The target is an RNA-binding protein from Negativicoccus succinicivorans.

Target sequence: MLTNQQKKFLQKLAMNIDPVVQIGKNGLEDTVIESARKAIAKRELIKVKIHQNSPAEKEETMNVLASALHAEKVQQIGGTGVFFRAKEKDSKIELPES

Starting antibody Fv, with heavy chain (HC) and light chain (LC) each numbered sequentially: VH: QITLKESGPTLVKPTQTLTLTCTFSGFSLTNSNIEVSWIRQPPGKALEWLASIHPYINNSNNPSLKSRLTVTKDTSKNQVVLTMTNMDPVDTATYYCARSNFVNGLYWTFDIWGQGTLVTVSS VL: DIQMTQSPSSLSTSVGDRVTITCRASQDIYDIFAWYQQKPGKAPKLLIYAVSNLQSGVASRFSGSGSGTDFTFTISSLQPEDVATYFCQQEFSRPLTFGQGTKLEIK

All structures and binding effects described here come from computed models of the complex, not from measurements.

## Candidate 1: LC R94H

LC R94, in CDR-L3, lies against target D30 and forms a salt bridge with it. Its replacement by histidine is predicted to diminish binding relative to the starting design. The model cannot place this candidate reliably, but a shorter, mostly neutral side chain would probably give up the charge pairing.

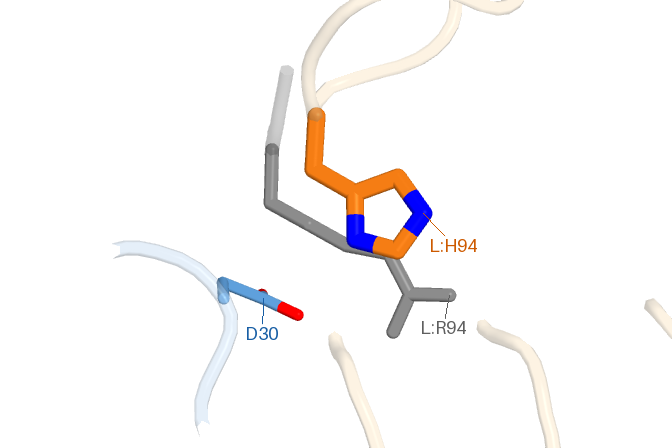
LC R94H beside target D30, with the old side chain gray, the new one orange and target residues blue. Throughout, dashed lines are the polar contacts of just the one model drawn; the description keeps to bonds found in a majority of the models.

## Candidate 2: LC Y30D

LC Y30D puts aspartate in place of a CDR-L1 tyrosine that rests on target K38 and A41. The replacement is computed to be unfavorable. No dependable structure emerges, though losing the ring's surface may cost more than a negative charge near K38 could return.

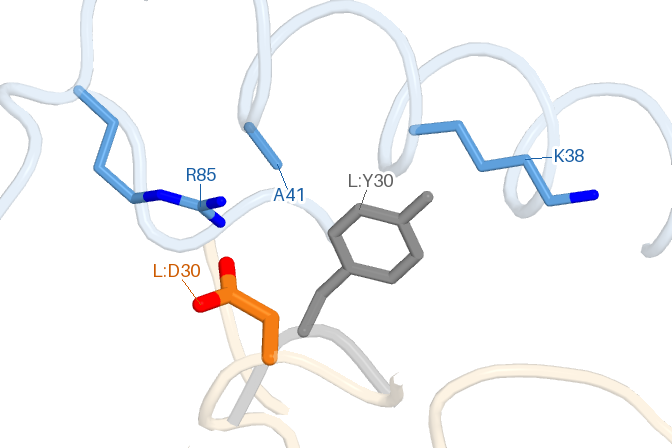
LC Y30D, laid onto the earlier design's pose, with target K38, A41 and R85.

## Candidate 3: LC S93T

LC S93 hydrogen-bonds to target E34. With threonine here, the antibody is less likely to bind, by the model. Its contacts are uncertain, and since threonine keeps a hydroxyl, crowding by the added methyl group is only a guess.

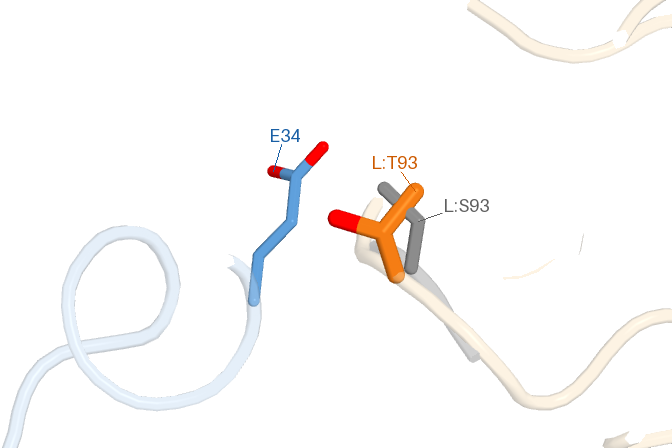
LC S93T with target E34.

## Candidate 4: LC R94L

LC R94L exchanges the arginine paired with target D30 for a nonpolar residue. This is predicted to destabilize the complex. The binding geometry is unresolved, but leucine, like histidine, is presumably a poor partner for a carboxylate.

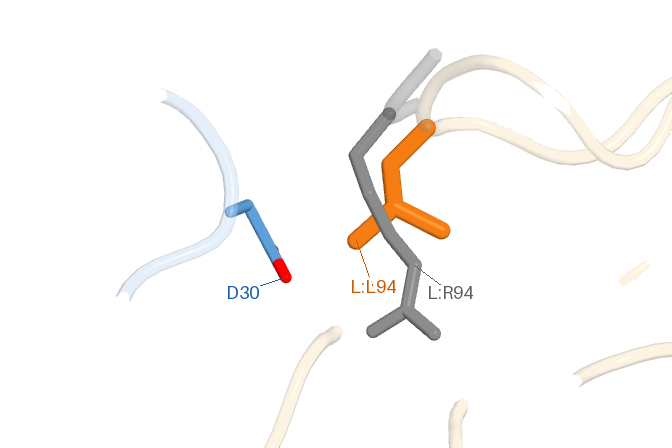
LC R94L with target D30.

## Candidate 5: HC H54M

HC H54, in CDR-H2, touches target V64 and here becomes methionine. The replacement is predicted to diminish binding. Methionine might seem a natural neighbor for valine, and without a trustworthy pose the result stays unexplained.

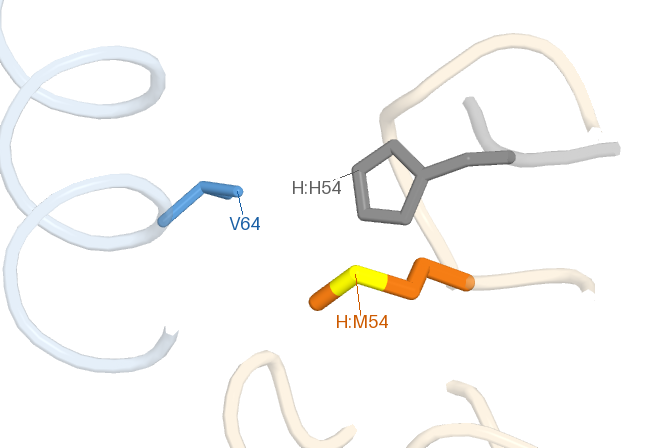
HC H54M with target V64.

## Candidate 6: HC S32D

HC S32D alters a CDR-H1 serine that hydrogen-bonds to target E60. It is computed to be unfavorable, so the starting design remains the running best. The model settles on no clear arrangement, though repulsion between the two acids is a plausible cause.

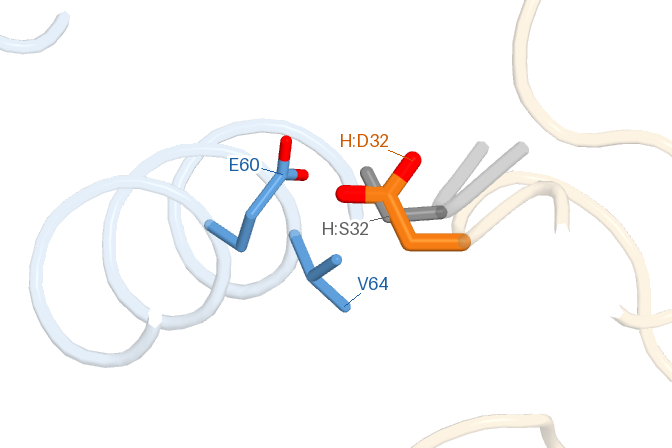
HC S32D with target E60 and V64.

## Candidate 7: HC N58V

HC N58, in CDR-H2, hydrogen-bonds to the backbone of target N26, while its own backbone bonds to that of target L28. Replacement by valine is predicted to stabilize the complex, and this candidate becomes the running best.

Valine gives up the N26 bond, keeps the backbone link and lies along target G27, L28 and E29. A compact, branched side chain probably fits this loop closely while favoring the extended backbone that such pairing needs.

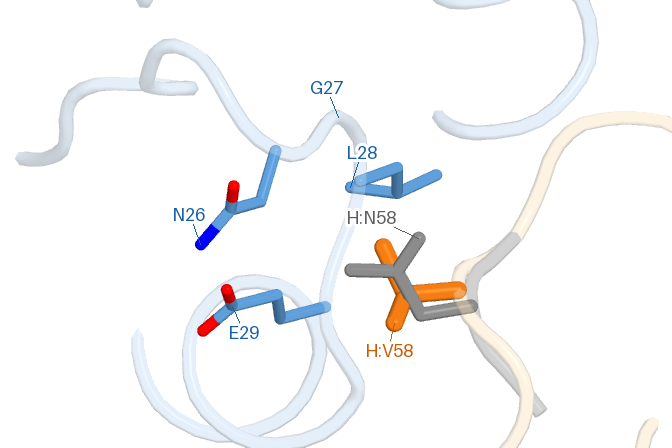
HC N58V with target N26, G27, L28 and E29.

## Candidate 8: HC Y107D

In the running best, HC Y107 of CDR-H3 only grazes target R37 and A68. Aspartate here leaves predicted binding about the same and is not carried forward.

The new residue forms a salt bridge with R37 and both touches and hydrogen-bonds to target H70, while HC Y56 gains contact with target E57. The cost of stripping water from a charged group may cancel these gains.

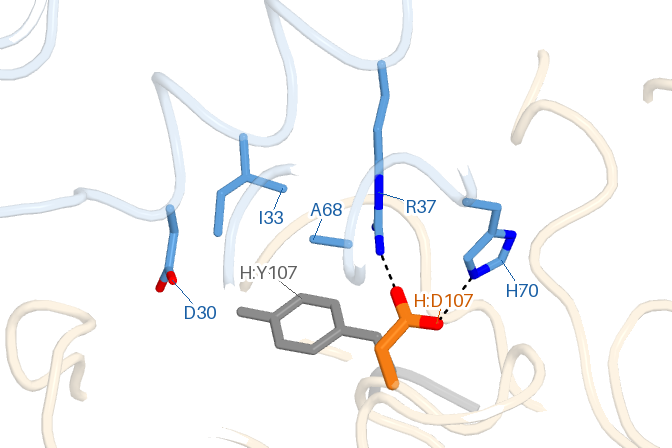
HC Y107D with target D30, I33, R37, A68 and H70.

## Candidate 9: HC S32H

HC S32H puts a ring where serine hydrogen-bonds to target E60. By the model, this candidate is less likely to bind than the running best. Histidine touches target V64 but loses the E60 bond. Together with the aspartate result, this suggests that a small, neutral hydrogen-bond donor suits the position.

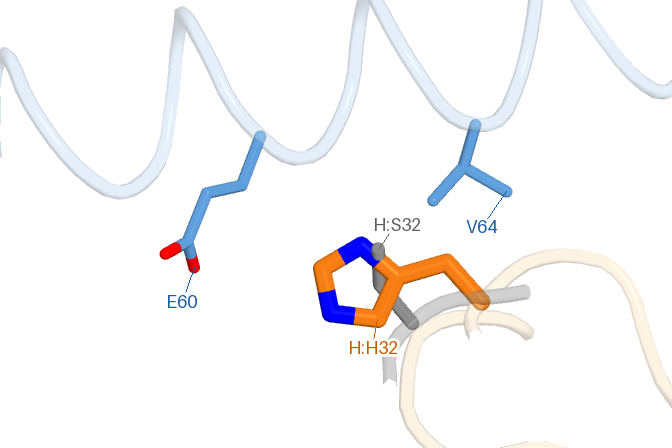
HC S32H with target E60 and V64.

## Candidate 10: HC I57L

HC I57 sits against a hydrophobic patch formed by target L28, I33 and V64. Replacement by its isomer leucine is predicted to destabilize the complex severely. No reliable pose remains to inspect. Because size and hydrophobicity hardly change, the likely issue is shape: isoleucine branches closer to the backbone.

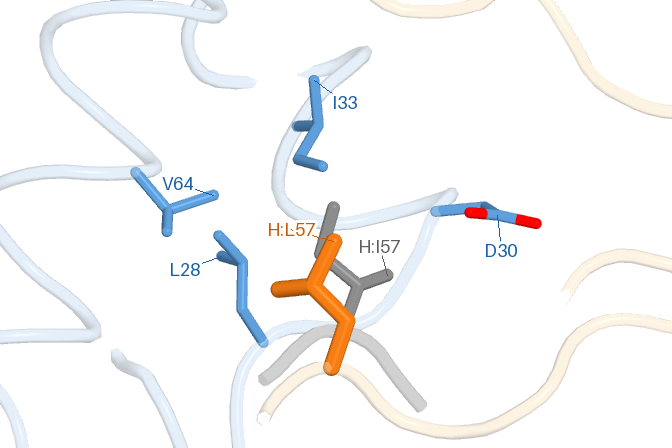
HC I57L with target L28, D30, I33 and V64.

## Candidate 11: LC I32Y

LC I32Y enlarges a CDR-L1 residue that contacts target R37. It is predicted to boost binding and joins HC N58V in the running best.

Tyrosine keeps the R37 contact and reaches target H70. Elsewhere, LC D31 gains a salt bridge with target R85, HC S32 settles against target E60, and HC Y56 meets target E57. In exchange, HC H54 and Y56 lose touch with target V64, and HC I57 with target I33. The ring probably offers a good surface for arginine and histidine, although the wider rearrangement may also contribute.

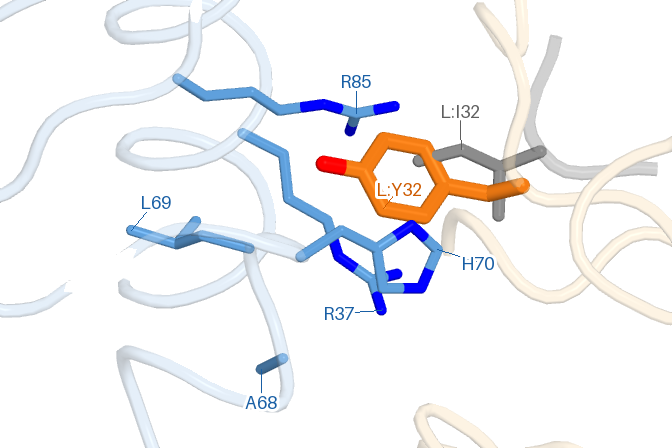
LC I32Y with target R37, A68, L69, H70 and R85.

## Candidate 12: LC E91A

LC E91, in CDR-L3, hydrogen-bonds to target R37 through its backbone. Trimming it to alanine is computed to be favorable, and the running best now carries this replacement too.

The backbone bond survives. HC H54 regains target V64, HC Y56 makes a backbone hydrogen bond with target L28, and HC V58 presses on L28, while HC W108 loses contact with target D30. Local contacts do not explain the gain, but removing a bulky charge may let the neighboring loops seat better.

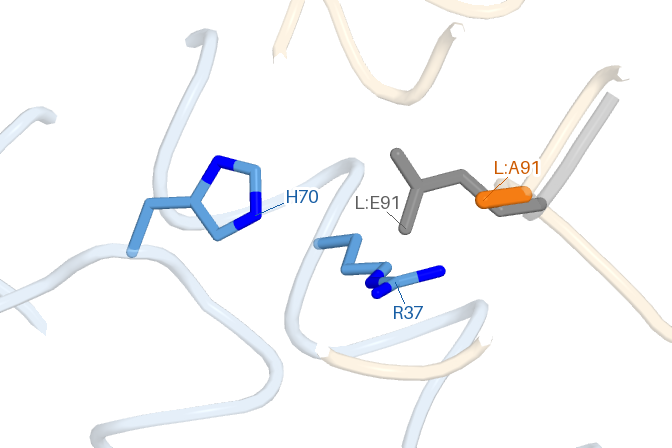
LC E91A with target R37 and H70.

## Candidate 13: LC R94Y

LC R94 still forms its salt bridge with target D30, and here becomes tyrosine. The replacement is predicted to diminish binding.

The ring touches D30 without pairing with its charge. HC S60 also loses its hydrogen bond to D30, and HC F102 its contact with target S67. New contacts of HC W108 with D30 and LC S93 with target E34 apparently do not compensate.

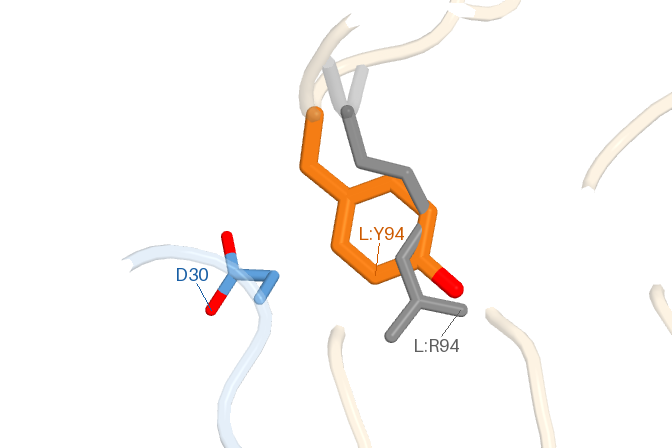
LC R94Y with target D30.

## Candidate 14: LC R94L

Leucine again replaces the LC arginine paired with target D30, now in the updated running best. By the model, the result is far less likely to bind.

Leucine and HC W108 both touch D30, but the salt bridge is gone. HC H54 parts from target V64, and HC Y56 loses its links to target L28 and E57. The charge pair may therefore help position the heavy chain as well.

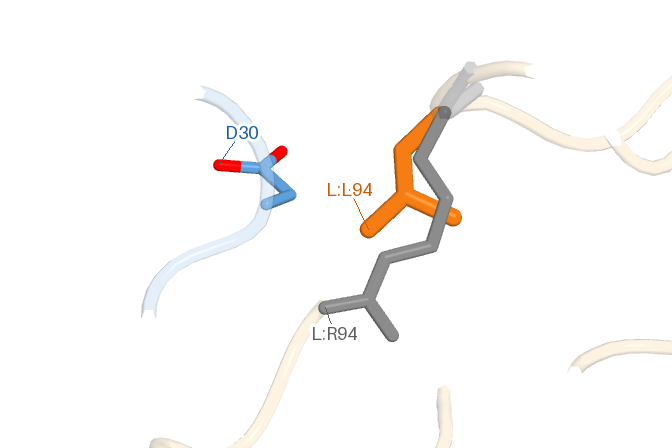
LC R94L beside target D30.

## Candidate 15: LC Y30L

LC Y30L swaps the ring lying on target K38 and A41 for an aliphatic side chain. The replacement is computed to be roughly neutral and is not kept.

Leucine contacts target R37 and A41, while HC S60 loses its bond to target D30. Given the earlier aspartate result, this position seems to need nonpolar bulk more than aromaticity.

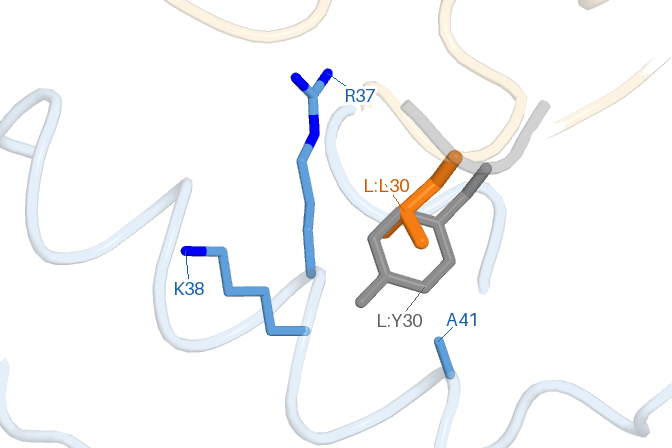
LC Y30L with target R37, K38 and A41.

## Candidate 16: HC Y56V

HC Y56 lies against target E57 and E60 and shares a backbone hydrogen bond with target L28. With valine here, the predicted stability of the complex is essentially unchanged, and the running best keeps tyrosine.

Valine lacks the L28 bond and contacts target E60, T61 and V64. HC I57, HC W108 and LC S93 gain contacts with target I33, D30 and E34, respectively, while LC Y32 loses a hydrogen bond to the backbone of target L69. Gains and losses appear to balance.

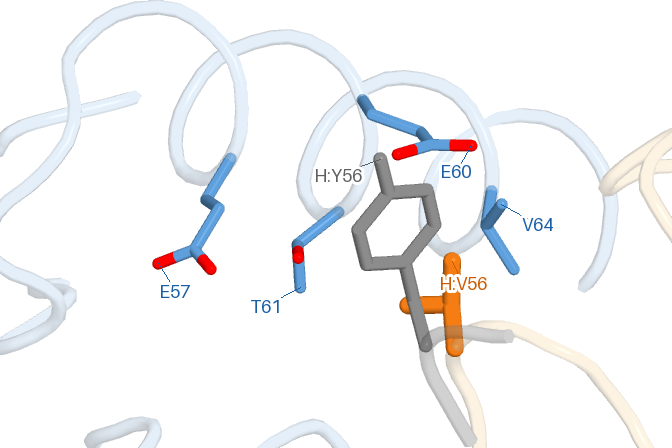
HC Y56V with target E57, E60, T61 and V64.

## Candidate 17: HC V58R

HC V58 covers target G27, L28 and E29 and pairs with the L28 backbone. Replacement by arginine is predicted to destabilize the complex.

Arginine instead leans on target N26 and hydrogen-bonds to it. Despite some added contacts elsewhere, the backbone bonds from HC positions 56 and 58 to L28 vanish, and HC F102 leaves target S67. Engaging N26 seems a poor trade for that backbone pairing.

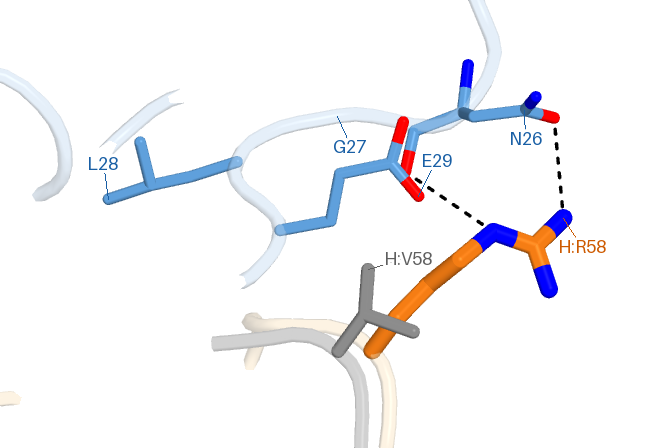
HC V58R with target N26, G27, L28 and E29.

## Candidate 18: HC V58T

HC V58T changes one methyl to a hydroxyl in the valine lying along target G27 to E29. This is computed to be unfavorable.

Threonine bonds to the backbone of target N26, and the loop packing and both L28 backbone bonds are lost, as is the contact of HC H54 with target V64. New hydrogen bonds from HC F102 to target S67 and LC S93 to target E34 seem insufficient. Asparagine, arginine and threonine all engage N26 and all trail valine, which suggests that nonpolar packing matters more here.

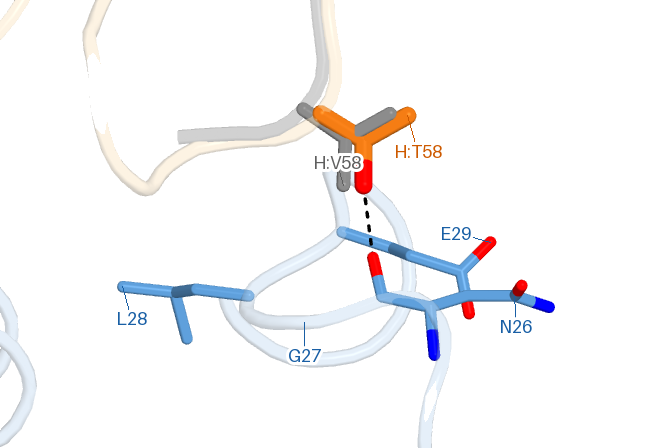
HC V58T with target N26, G27, L28 and E29.

## The overall best and what the target favors

Candidate 12 is the overall best. It combines HC N58V, LC I32Y and LC E91A, has a confidently modelled interface, and is predicted to be far more likely to bind than the starting design.

Final sequence: VH: QITLKESGPTLVKPTQTLTLTCTFSGFSLTNSNIEVSWIRQPPGKALEWLASIHPYIVNSNNPSLKSRLTVTKDTSKNQVVLTMTNMDPVDTATYYCARSNFVNGLYWTFDIWGQGTLVTVSS VL: DIQMTQSPSSLSTSVGDRVTITCRASQDIYDYFAWYQQKPGKAPKLLIYAVSNLQSGVASRFSGSGSGTDFTFTISSLQPEDVATYFCQQAFSRPLTFGQGTKLEIK

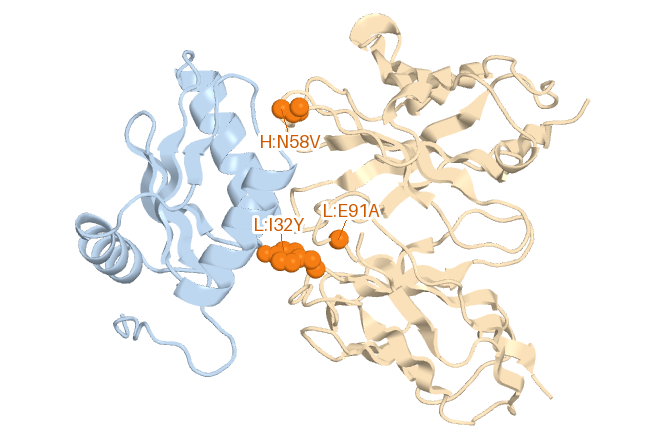
The whole final complex, with the target pale blue, the binder pale orange and side chains that differ from the start as orange spheres.

On the heavy chain, the predictions favor compact, branched, nonpolar side chains in CDR-H2. HC I57 covers target L28 and V64, and HC V58 follows the target loop from G27 to E29, with backbone pairing to L28.

On the light chain, they favor LC R94 for its salt bridge to target D30. They also favor LC Y32, whose ring meets target R37 and H70 and which hydrogen-bonds to target L69 and R85 in the final model. Alanine is preferred to glutamate at LC 91, where the backbone makes the contact. There is some latitude at LC 30 (tyrosine or leucine), HC 56 (tyrosine or valine) and HC 107 (tyrosine or aspartate). HC F102, HC W108 and LC F92 also line the interface, but their preferences are untested.

The predictions argue against removing the positive charge at LC 94, using leucine at HC 57, or placing polar side chains at HC 58. They also disfavor aspartate at LC 30, and prefer the original HC S32, HC H54 and LC S93 to the replacements tried.